# Side-chain changes in an antibody Fv modelled against a Lactobacillus acyl carrier protein

Target, Lactobacillus acyl carrier protein: MKDKLIEILKENLEIDDDTLRTINSKTILFGPLTETGFDSIDAMAYIAGLRREFNIPNDQNITLDNIISIEATTNWLKEKKYAI

Starting Fv, heavy (HC) and light (LC) variable domains: VH: QVQLKQSGPGLVQPSQSLSITCTVSGFTFTKYSFHWVRQSPGKGLEWLGVISRDGITTYNTPFTSRLSINKDNSKSQVFFKMNSLQSNDTAIYYCARSYGSYNRALDYWGQGTLVTVSA VL: DILLTQSPVILSVSPGERVSFSCRASQSVYKFLHWYQQRTNGSPRLLIKYATTVLSGIPSRFSGSGSGTDFTLSINSVESEDIADYYCQQGYSSLVTFGAGTKLELK

In silico complex, binder last:
């Protein structure tokens, strides 16, 4: 799961390997005081990638808290039954 | 293959305006913010301003009245215009990029444009 | 405005020596401190972002440390290609600032 979510981040945000290396499962992905520096535009791109990869309907609400980290995203996908 | 290519004049008369175009390639233009930085013997590296990827501009305080930064997403171009140049504005002018809106690490820079304001 | 003070102004060392560059911020910039190398006639080159993250393609002899107000760039064994000016830059504030630089020269 972690490697799949990292690949979604890489493809949809077009970020370099140096930034990808700083991300572990608990890294806070979005906000002004993060080392990623990802903002709401990056969050929307990540969500679009998630919808595509996991066949998530467009009317399914996805909040920042659901996706704030790799761990949060993984837990949310399993809770909603989009991932095993 | 990330490139930031700068244009613009090398010699400017006092009180005239300076215009520089930064044309980029090798990356998705709309994911980046673009900064302008100049370098002179007297002031070193001096940050002039930024246009964020969502189009919001921030200018360094001394330049707010005479600096304009714009961009064209369809052409992958950033435009720098500064009015009322004087001799102490002689410098090398750079465009540089940073990812997103919060990241202010300038990972790629243009080749620089030497601007000489005649005395 | 956040002032960055770099010291010393000039570092003169022999090849193979360890060298350290200091950058001090007038207030905490947390880890939002970046280091650049500029060779003669070249554009600045990002070496290290967020105080400690060394970019791909930068030789392993380069490292960065610090947080808050005190930051260090180190080269553990200086080579002739390292002759350059070195700048720190903070990206914590929306008004970006640079240090005045430290010149590295070889004896």
């Amino acid at each position: 799961m972690k490697d799949k979510l990292i690949e979604i981040l890489k493809e949809n945000l077009e970020i370099d390997d140096d930034t990808l290396r700083t991300i572990n499962s608990k890294t806070i992905l979005f906000g002004p005081l993060t080392e990623t520096g990802f903002d709401s535009i990056d969050a929307m791109a990540y969500i679009a990638g998630l919808r595509r990869e996991f066949n998530i309907p467009n009317d399914q609400n996805i909040t920042l808290d659901n996706i704030i980290s790799i761990e949060a995203t993984t837990n949310w996908l399993k809770e909603k039954k989009y991932a095993i | 293959q990330v490139q930031l290519k700068q244009s613009g004049p090398g010699l400017v008369q006092p009180s005239q305006s300076l215009s520089i175009t930064c044309t980029v390639s090798g990356f998705t233009f709309t994911k980046y913010s673009f900064h302008w930085v100049r370098q002179s013997p007297g002031k070193g590296l001096e940050w002039l301003g930024v246009i964020s990827r969502d189009g919001i501009t921030t200018y360094n305080t001394p330049f707010t009245s005479r600096l304009s930064i714009n961009k064209d997403n369809s052409k992958s171009q950033v435009f720098f215009k500064m009015n009322s140049l004087q001799s102490n504005d002689t410098a090398i002018y750079y465009c540089a990029r940073s990812y997103g809106s919060y990241n202010r690490a300038l990972d790629y820079w243009g080749q620089g444009t030497l601007v000489t304001v005649s005395a | 405005d956040i002032l960055l003070t770099q010291s010393p102004v000039i570092l003169s060392v022999s090849p193979g020596e360890r060298v350290s560059f200091s950058c001090r911020a007038s207030q905490s910039v947390y880890k939002f401190l970046h280091w650049y190398q500029q060779r003669t006639n070249g554009s600045p080159r990002l070496l290290i972002k967020y105080a400690t993250t060394v970019l791909s393609g930068i030789p392993s002899r380069f490292s960065g440390s610090g947080s808050g107000t005190d930051f260090t760039l180190s080269i553990n064994s200086v080579e002739s290609e390292d002759i350059a000016d070195y700048y720190c830059q903070q990206g914590y504030s929306s008004l970006v600032t640079f240090g005045a630089g430290t010149k590295l020269e070889l004896k």

The site was strongly acidic. It spanned loop residues L13, E14, D16, G31–E35 and G37–D39, together with helical residues D18, T19, R21, T22 and S40–D42. In the starting design, the heavy chain engaged E14 and the region around D39 and D42, while the light chain met D16–R21, L33 and E35.

All structures were modelled, so every effect on binding reported here is a prediction and not a measurement. Each mutant was built on, and compared with, the best design up to that point, called the incumbent. Binder residues are marked HC or LC, and unmarked residues belong to the target. Numbering is sequential along each chain and follows no antibody scheme.

## 1. HC Y99R

The HC Y99R mutant was compared with the starting design, and its predicted binding was judged better. In CDR-H3, the tyrosine had lain against I15, F38 and D42, hydrogen bonding to D42 and the L13 backbone. Arginine gave up that packing but formed a salt bridge with D42 and a hydrogen bond to the E14 backbone. Charge pairing appeared to suit this acidic spot better than an aromatic ring did. The mutant became the incumbent.

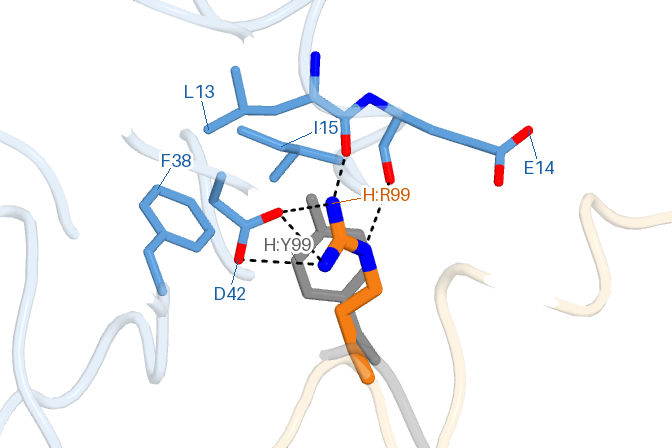
HC Y99R near L13, E14, I15, F38 and D42, with the old side chain in gray, the new one in orange and target residues in blue. Throughout, dashed lines are the polar contacts of just the one model drawn; only those that persist from model to model count as bonds in the text.

## 2. HC K31L/N103V/R104Y and LC Y92L

HC K31L/N103V/R104Y with LC Y92L was a predicted setback. In CDR-H1, leucine kept the lysine's contact with E14 but could not reproduce its hydrogen bond to the N12 backbone. HC V103 lost a marginal contact with T36 and G37, HC 104 stayed off the target, and LC L92 still met L33. Backbone hydrogen bonds from HC R99 to E14 and from HC S101 to D39 also disappeared. Removing positive charge near an acidic target may have contributed, but no single change could be blamed.

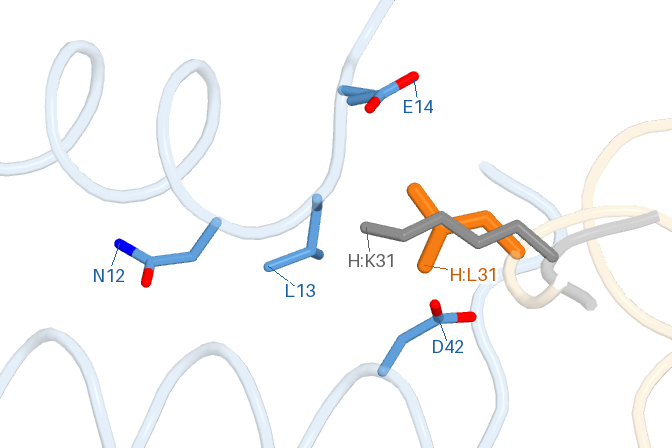
HC K31L near N12, L13, E14 and D42.

## 3. LC Y50L/S56L

The LC Y50L/S56L mutant was predicted to bind the target less well. Both positions lie in CDR-L2. LC L50 still rested on E35 but lacked the tyrosine's hydrogen bond to that residue's backbone. LC L56 lay against D17 and D18 and kept the main-chain bond to D18, while the serine's side-chain bond was lost. The same heavy-chain backbone bonds lapsed as in mutant 2. Hydrocarbon was probably a poor substitute for hydroxyl groups beside these acidic residues.

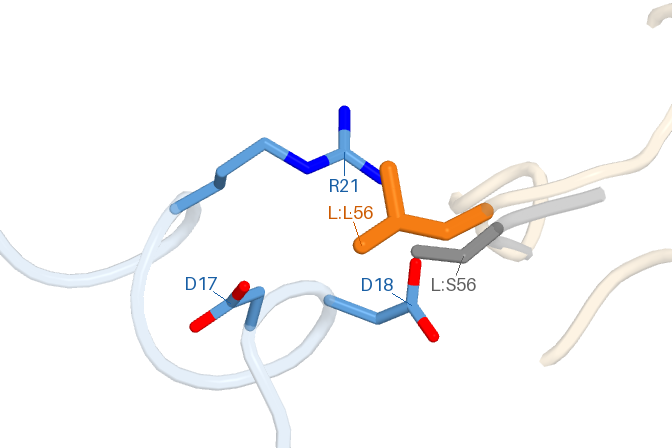
LC S56L near D17, D18 and R21.

## 4. HC D54V

When HC D54V was assessed, its modelled binding was weaker than the incumbent's. The CDR-H2 aspartate had made no lasting contact with the target, and valine only grazed I41. New contacts appeared between HC Y102 and G37 and between LC F32 and T34, so the interface did not explain the decline. The aspartate may have helped shape the loop carrying HC R53.

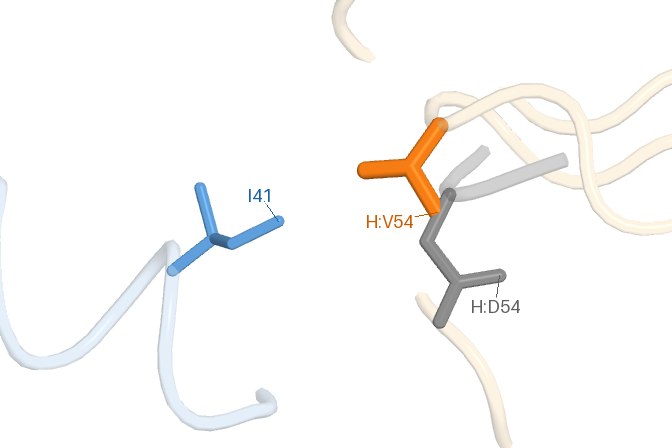
HC D54V near I41.

## 5. HC R53H/Y102E and LC S56A/Y92V

With HC R53H/Y102E and LC S56A/Y92V, predicted affinity fell sharply. The complex could not be modelled reliably, so only the former contacts were informative. HC R53 had formed salt bridges with D39 and D42, HC Y102 had covered G31, P32 and D39, LC S56 had hydrogen bonded to D18, and LC Y92 had touched L33. Removing a cation while introducing a carboxylate near D39 was a plausible cause, although the changes were not separated.

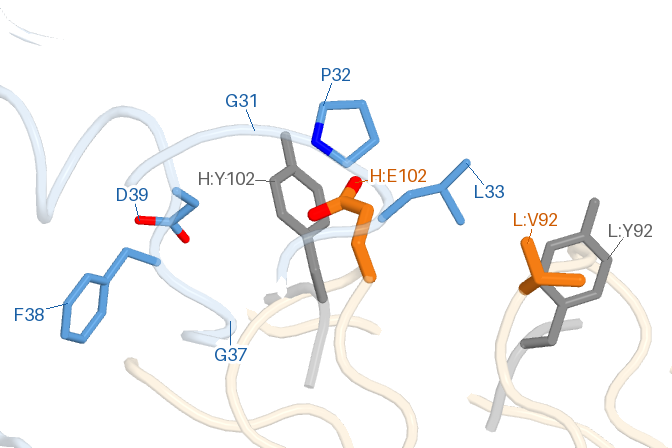
HC Y102E and LC Y92V near G31, P32, L33, G37, F38 and D39.

## 6. HC G100Y

Next came HC G100Y, and predicted affinity worsened. The CDR-H3 glycine had only brushed D39. Tyrosine hydrogen bonded to T19 and lay against T19, T36, G37 and F38, but neighbouring HC S101 lost its backbone bond to D39. The extra contact therefore brought no net benefit, perhaps because the loop needed the small size or flexibility of glycine to sit properly on D39.

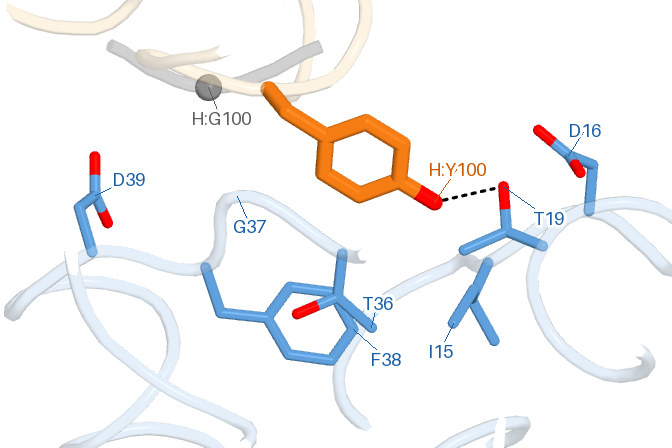
HC G100Y near T19, T36, G37, F38 and D39.

## 7. HC R99H/N103I

The HC R99H/N103I mutant was set against the incumbent, and its predicted binding was judged far worse. No dependable arrangement of the complex emerged. HC R99 had paired with D42 and bonded to the E14 backbone, whereas HC N103 had only skirted T36 and G37. Histidine is shorter than arginine and mostly neutral, which made loss of the salt bridge the likelier explanation, though the isoleucine may also have disturbed CDR-H3.

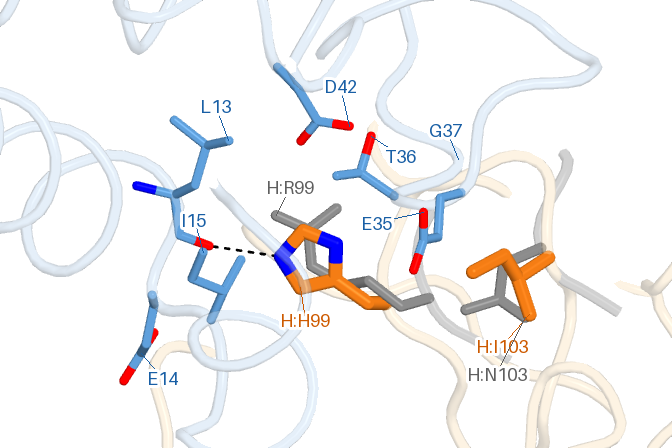
HC R99H/N103I near L13, E14, E35, T36, G37 and D42.

## 8. HC S101N and LC T53Q

HC S101N with LC T53Q was a predicted improvement. In CDR-H3, asparagine preserved the serine's packing and its main-chain and side-chain hydrogen bonds to D39. In CDR-L2, threonine had scarcely reached D18 and T22, whereas the longer glutamine rested on T22 and hydrogen bonded to E35. Framework residue LC K49 gained a salt bridge with D18. In exchange, LC K31 lost its salt bridge with E35, LC Y50 its bond to the E35 backbone, and LC L55 its packing against D18.

Amides can donate hydrogen bonds to carboxylates, which may explain why the pair suited this surface, but neither change was tested alone. Both were carried forward.

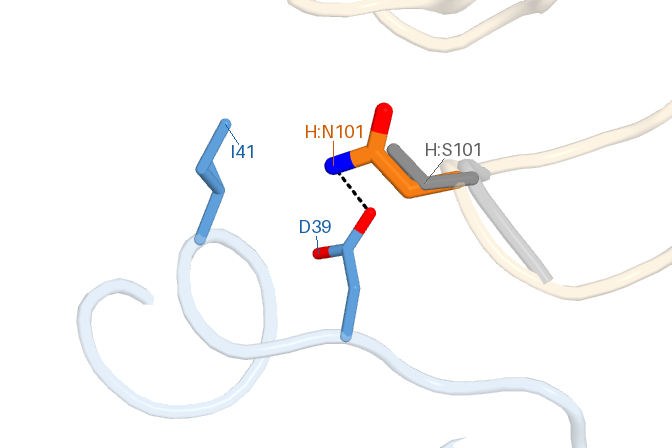
HC S101N near D39 and I41.

## 9. HC Y102M

The HC Y102M mutant was predicted to bind the target far less well. The CDR-H3 tyrosine had lain across G31, P32 and D39, whereas methionine made only glancing contact with P32 and D39. LC K31 regained its salt bridge with E35, and LC K49 lost the one with D18. This single change suggested that the glycine–proline surface called for a broad, flat ring, which a flexible aliphatic chain could not replace.

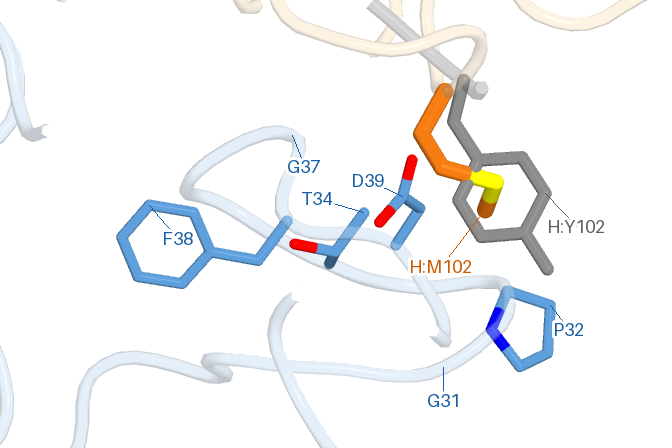
HC Y102M near G31, P32, G37, F38 and D39.

## 10. HC R99Y

On assessment, the reversion HC R99Y showed weaker modelled binding than the incumbent. Both residues bonded to the L13 backbone in this background. Tyrosine recovered its packing against I15, F38 and D42, but the salt bridge with D42 became a neutral hydrogen bond, and LC K49 lost its pairing with D18. The result agreed with mutant 1 and again suggested that charge mattered more here than packing.

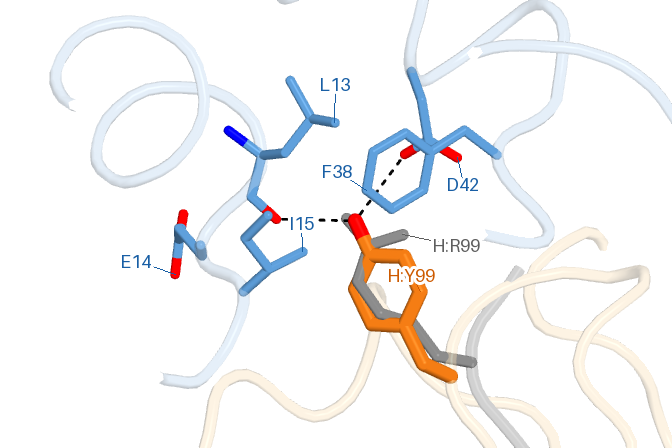
HC R99Y near L13, E14, I15, F38 and D42.

## 11. HC A105P and LC Y30E

With HC A105P and LC Y30E, predicted affinity dropped steeply. Neither position, in CDR-H3 and CDR-L1 respectively, held a stable contact with the target before or after. Among several shifts elsewhere, HC N101 stopped packing against D39 and LC K49 lost D18, while LC K31 regained E35. The cause was presumably indirect: proline may have distorted CDR-H3, or glutamate may have been repelled by the acidic target.

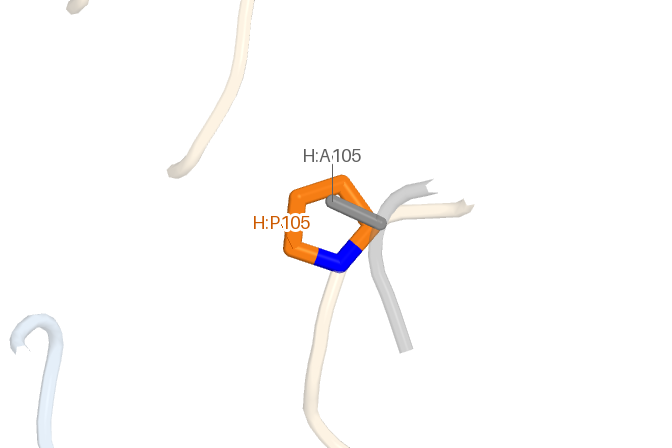
HC A105P, with no target residue close enough to be drawn.

## 12. HC N103L and LC S56Y

HC N103L with LC S56Y followed, and predicted affinity worsened greatly. HC 103 merely traded a faint contact with G37 for one with E35. LC Y56 kept the main-chain bond to D18 but lost the serine's hydrogen bond to R21, and LC K31 no longer rested on E35. A bulky ring may have fitted poorly beside D18 and R21, although these modest losses did not fully account for so large a decline.

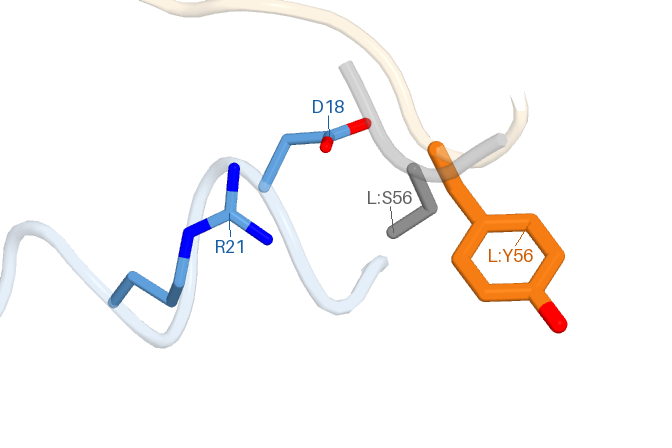
LC S56Y near D18 and R21.

## 13. HC Y102F and LC Y50F

The mutant carrying HC Y102F and LC Y50F was compared with the incumbent, and its predicted binding was judged worse. Each change removed only a hydroxyl group. HC F102 still covered G31, P32 and D39, LC F50 still lay against E35, and HC K31 gained a salt bridge with E14. The contacts thus offered no clear explanation. One or both hydroxyls may have helped by keeping the ring edge polar near a carboxylate.

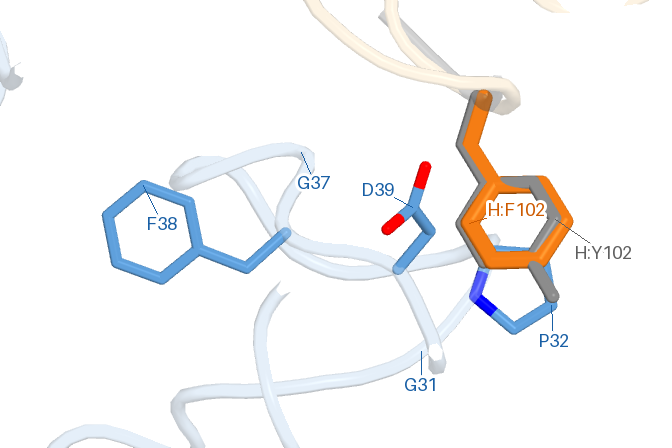
HC Y102F near G31, P32, G37, F38 and D39.

## 14. HC Y102F and LC F32N/Y50L/L55F

HC Y102F with LC F32N/Y50L/L55F was predicted to be a major setback. HC F102 kept its contacts and extended them to G37 and F38. In CDR-L1, however, asparagine lost the phenylalanine's contact with L33. LC L50 only grazed E35, and LC F55 remained marginal near D16 and D18. HC N101 packing against D39 and the LC S56 backbone bond to D18 also lapsed, despite some new light-chain contacts with L33 and E35. Loss of the aromatic rings over L33 and E35 may have made this mutant fare worse than the preceding one.

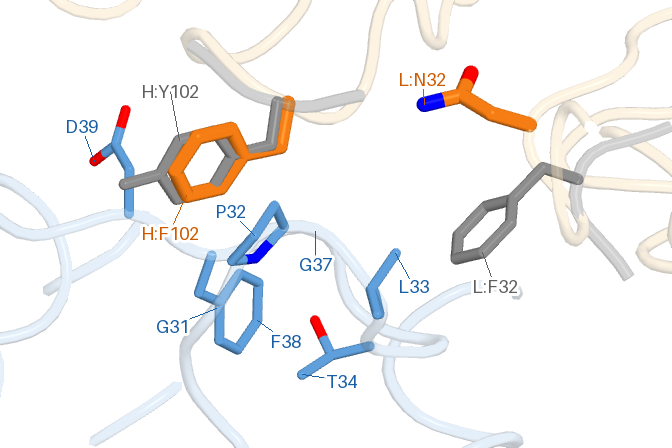
HC Y102F and LC F32N near G31, P32, L33, G37, F38 and D39.

## 15. HC K31L/A105L and LC Y30R/S93T

The mutant combining HC K31L/A105L and LC Y30R/S93T was predicted to bind the target better. HC L31 lay against E14 as the lysine had, LC R30 just reached L33, and HC L105 and LC T93 stayed off the target. Elsewhere, HC R99 gained packing against F38, HC N103 settled on G37, and LC S56 added a hydrogen bond to D18. The HC R99 bond to L13, the LC K49 salt bridge with D18 and the LC Q53 contact with T22 were lost.

The gain was probably indirect, through loop support or a better-placed positive charge, and could not be assigned to one change. HC K31L had also appeared in mutant 2, so it was not sufficient to ensure a gain. All four changes entered the incumbent.

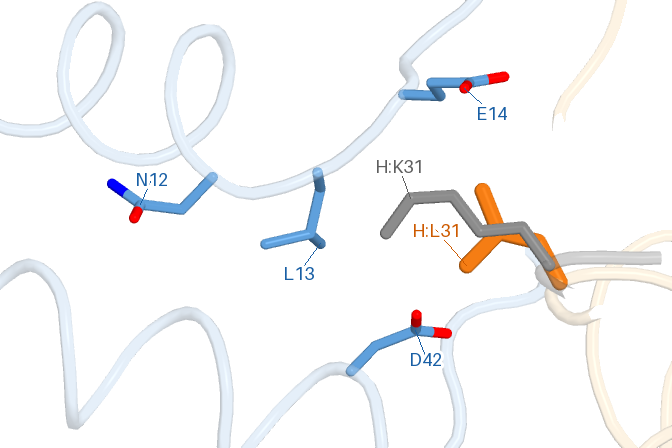
HC K31L near N12, L13, E14 and D42.

## 16. HC R53T and LC F32M/Q53K/S56F

When HC R53T with LC F32M/Q53K/S56F was assessed, modelled binding was much weaker than the incumbent's. The Fv could not be placed on the target with confidence. Every replaced residue had been at the interface: HC R53 against D39, I41 and D42, LC F32 against L33, LC Q53 bonded to E35, and LC S56 bonded to D18. Threonine could not supply the arginine's salt bridges, but any of the changes might have contributed.

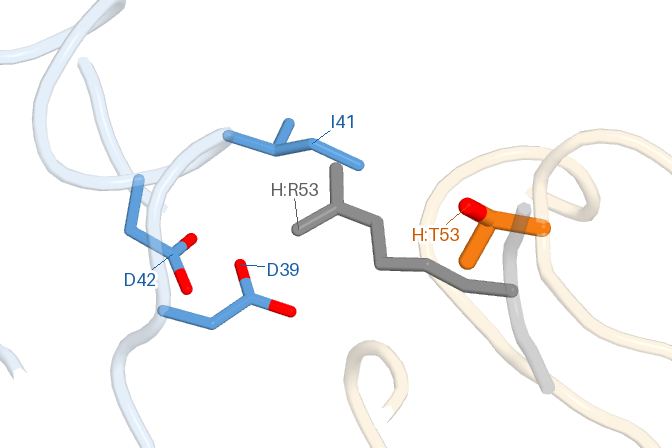
HC R53T near D39, I41 and D42.

## 17. HC T28H/R53S

With HC T28H/R53S, predicted affinity fell markedly. In CDR-H1, histidine kept the threonine's hydrogen bond to E14 and added packing there. In CDR-H2, serine lost all that the arginine had provided, both the salt bridges with D39 and D42 and the packing against D39 and I41. HC Y102 also slipped off G31 and D39. Although the changes were not separated, the contacts pointed to HC R53 as an anchor that also helped seat CDR-H3.

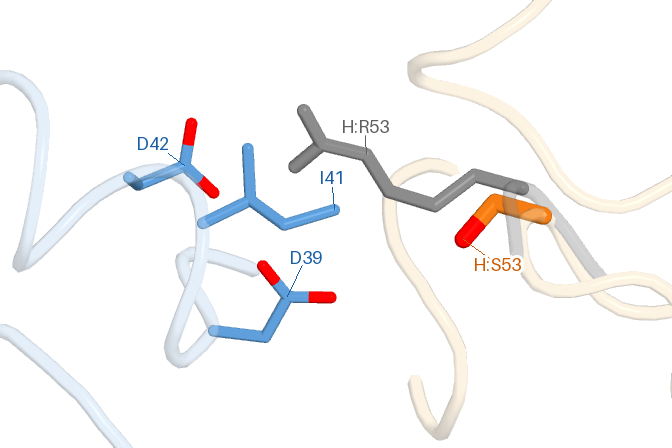
HC R53S near D39, I41 and D42.

## 18. HC F27K/R99M/N101K and LC V54D

HC F27K/R99M/N101K was combined with LC V54D, and predicted affinity worsened severely. No reliable model of the complex was obtained. HC R99 had engaged E14, F38 and D42, and HC N101 had hydrogen bonded to D39. HC F27 had been peripheral to E14 and LC V54 clear of the target, so charges at those positions may have disturbed the loops themselves. The added lysines did not rescue the mutant, suggesting that the placement of a cation mattered more than its mere presence.

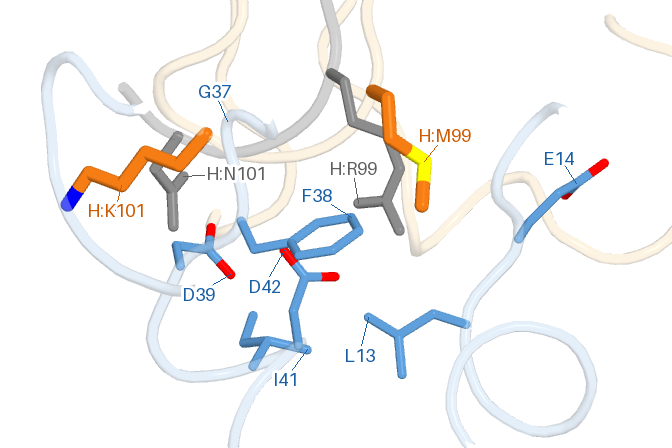
HC R99M/N101K near E14, F38, D39, I41 and D42.

## Best design and the preferences of the target

The best design was mutant 15, which carried HC K31L/Y99R/S101N/A105L and LC Y30R/T53Q/S93T. It was predicted to bind far better than the starting Fv, and its interface was modelled with confidence.

Final sequence: VH: QVQLKQSGPGLVQPSQSLSITCTVSGFTFTLYSFHWVRQSPGKGLEWLGVISRDGITTYNTPFTSRLSINKDNSKSQVFFKMNSLQSNDTAIYYCARSRGNYNRLLDYWGQGTLVTVSA VL: DILLTQSPVILSVSPGERVSFSCRASQSVRKFLHWYQQRTNGSPRLLIKYATQVLSGIPSRFSGSGSGTDFTLSINSVESEDIADYYCQQGYTSLVTFGAGTKLELK

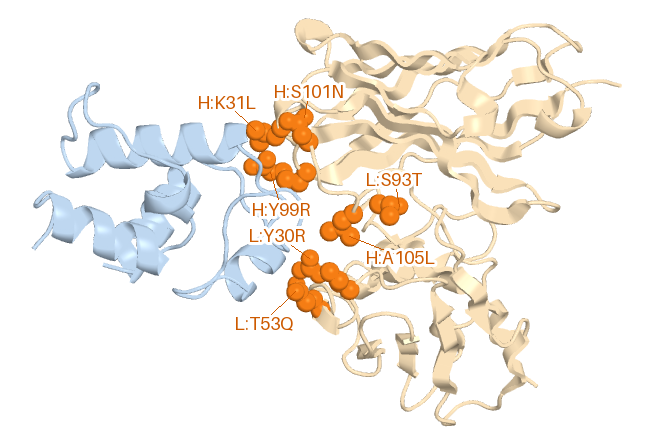
The final complex, with the target in pale blue, the binder in pale orange and side chains that differ from the start as orange spheres.

The predictions favored long, positively charged side chains aimed at D39 and D42. Arginine at HC 99 outperformed tyrosine in both directions of exchange, and every mutant lacking HC R53 fared far worse, though always with other changes present. Beside this charged core, they favored glycine at HC 100, a hydrogen bond donor to D39 at HC 101, and tyrosine at HC 102 lying across G31 and P32.

The remaining preferences rested on combined changes and were less certain. The favored light chain placed aromatic rings at LC 32 and LC 92 over L33, tyrosine at LC 50 and glutamine at LC 53 against E35, and a small polar serine at LC 56 beside D18. On the heavy chain, HC T28 and HC L31 held E14. HC D107 remained close to the like-charged D16, and no mutant tested its replacement.

The predictions argued against removing either anchoring arginine, replacing interface rings with aliphatic chains, and trading hydroxyls for hydrocarbon beside carboxylates. Mutants that added acidic residues or put proline into CDR-H3 also did poorly. Extra contact alone was no guide to predicted binding, since bulk at HC 100 and valine at HC 54 each touched more of the target and still fared worse.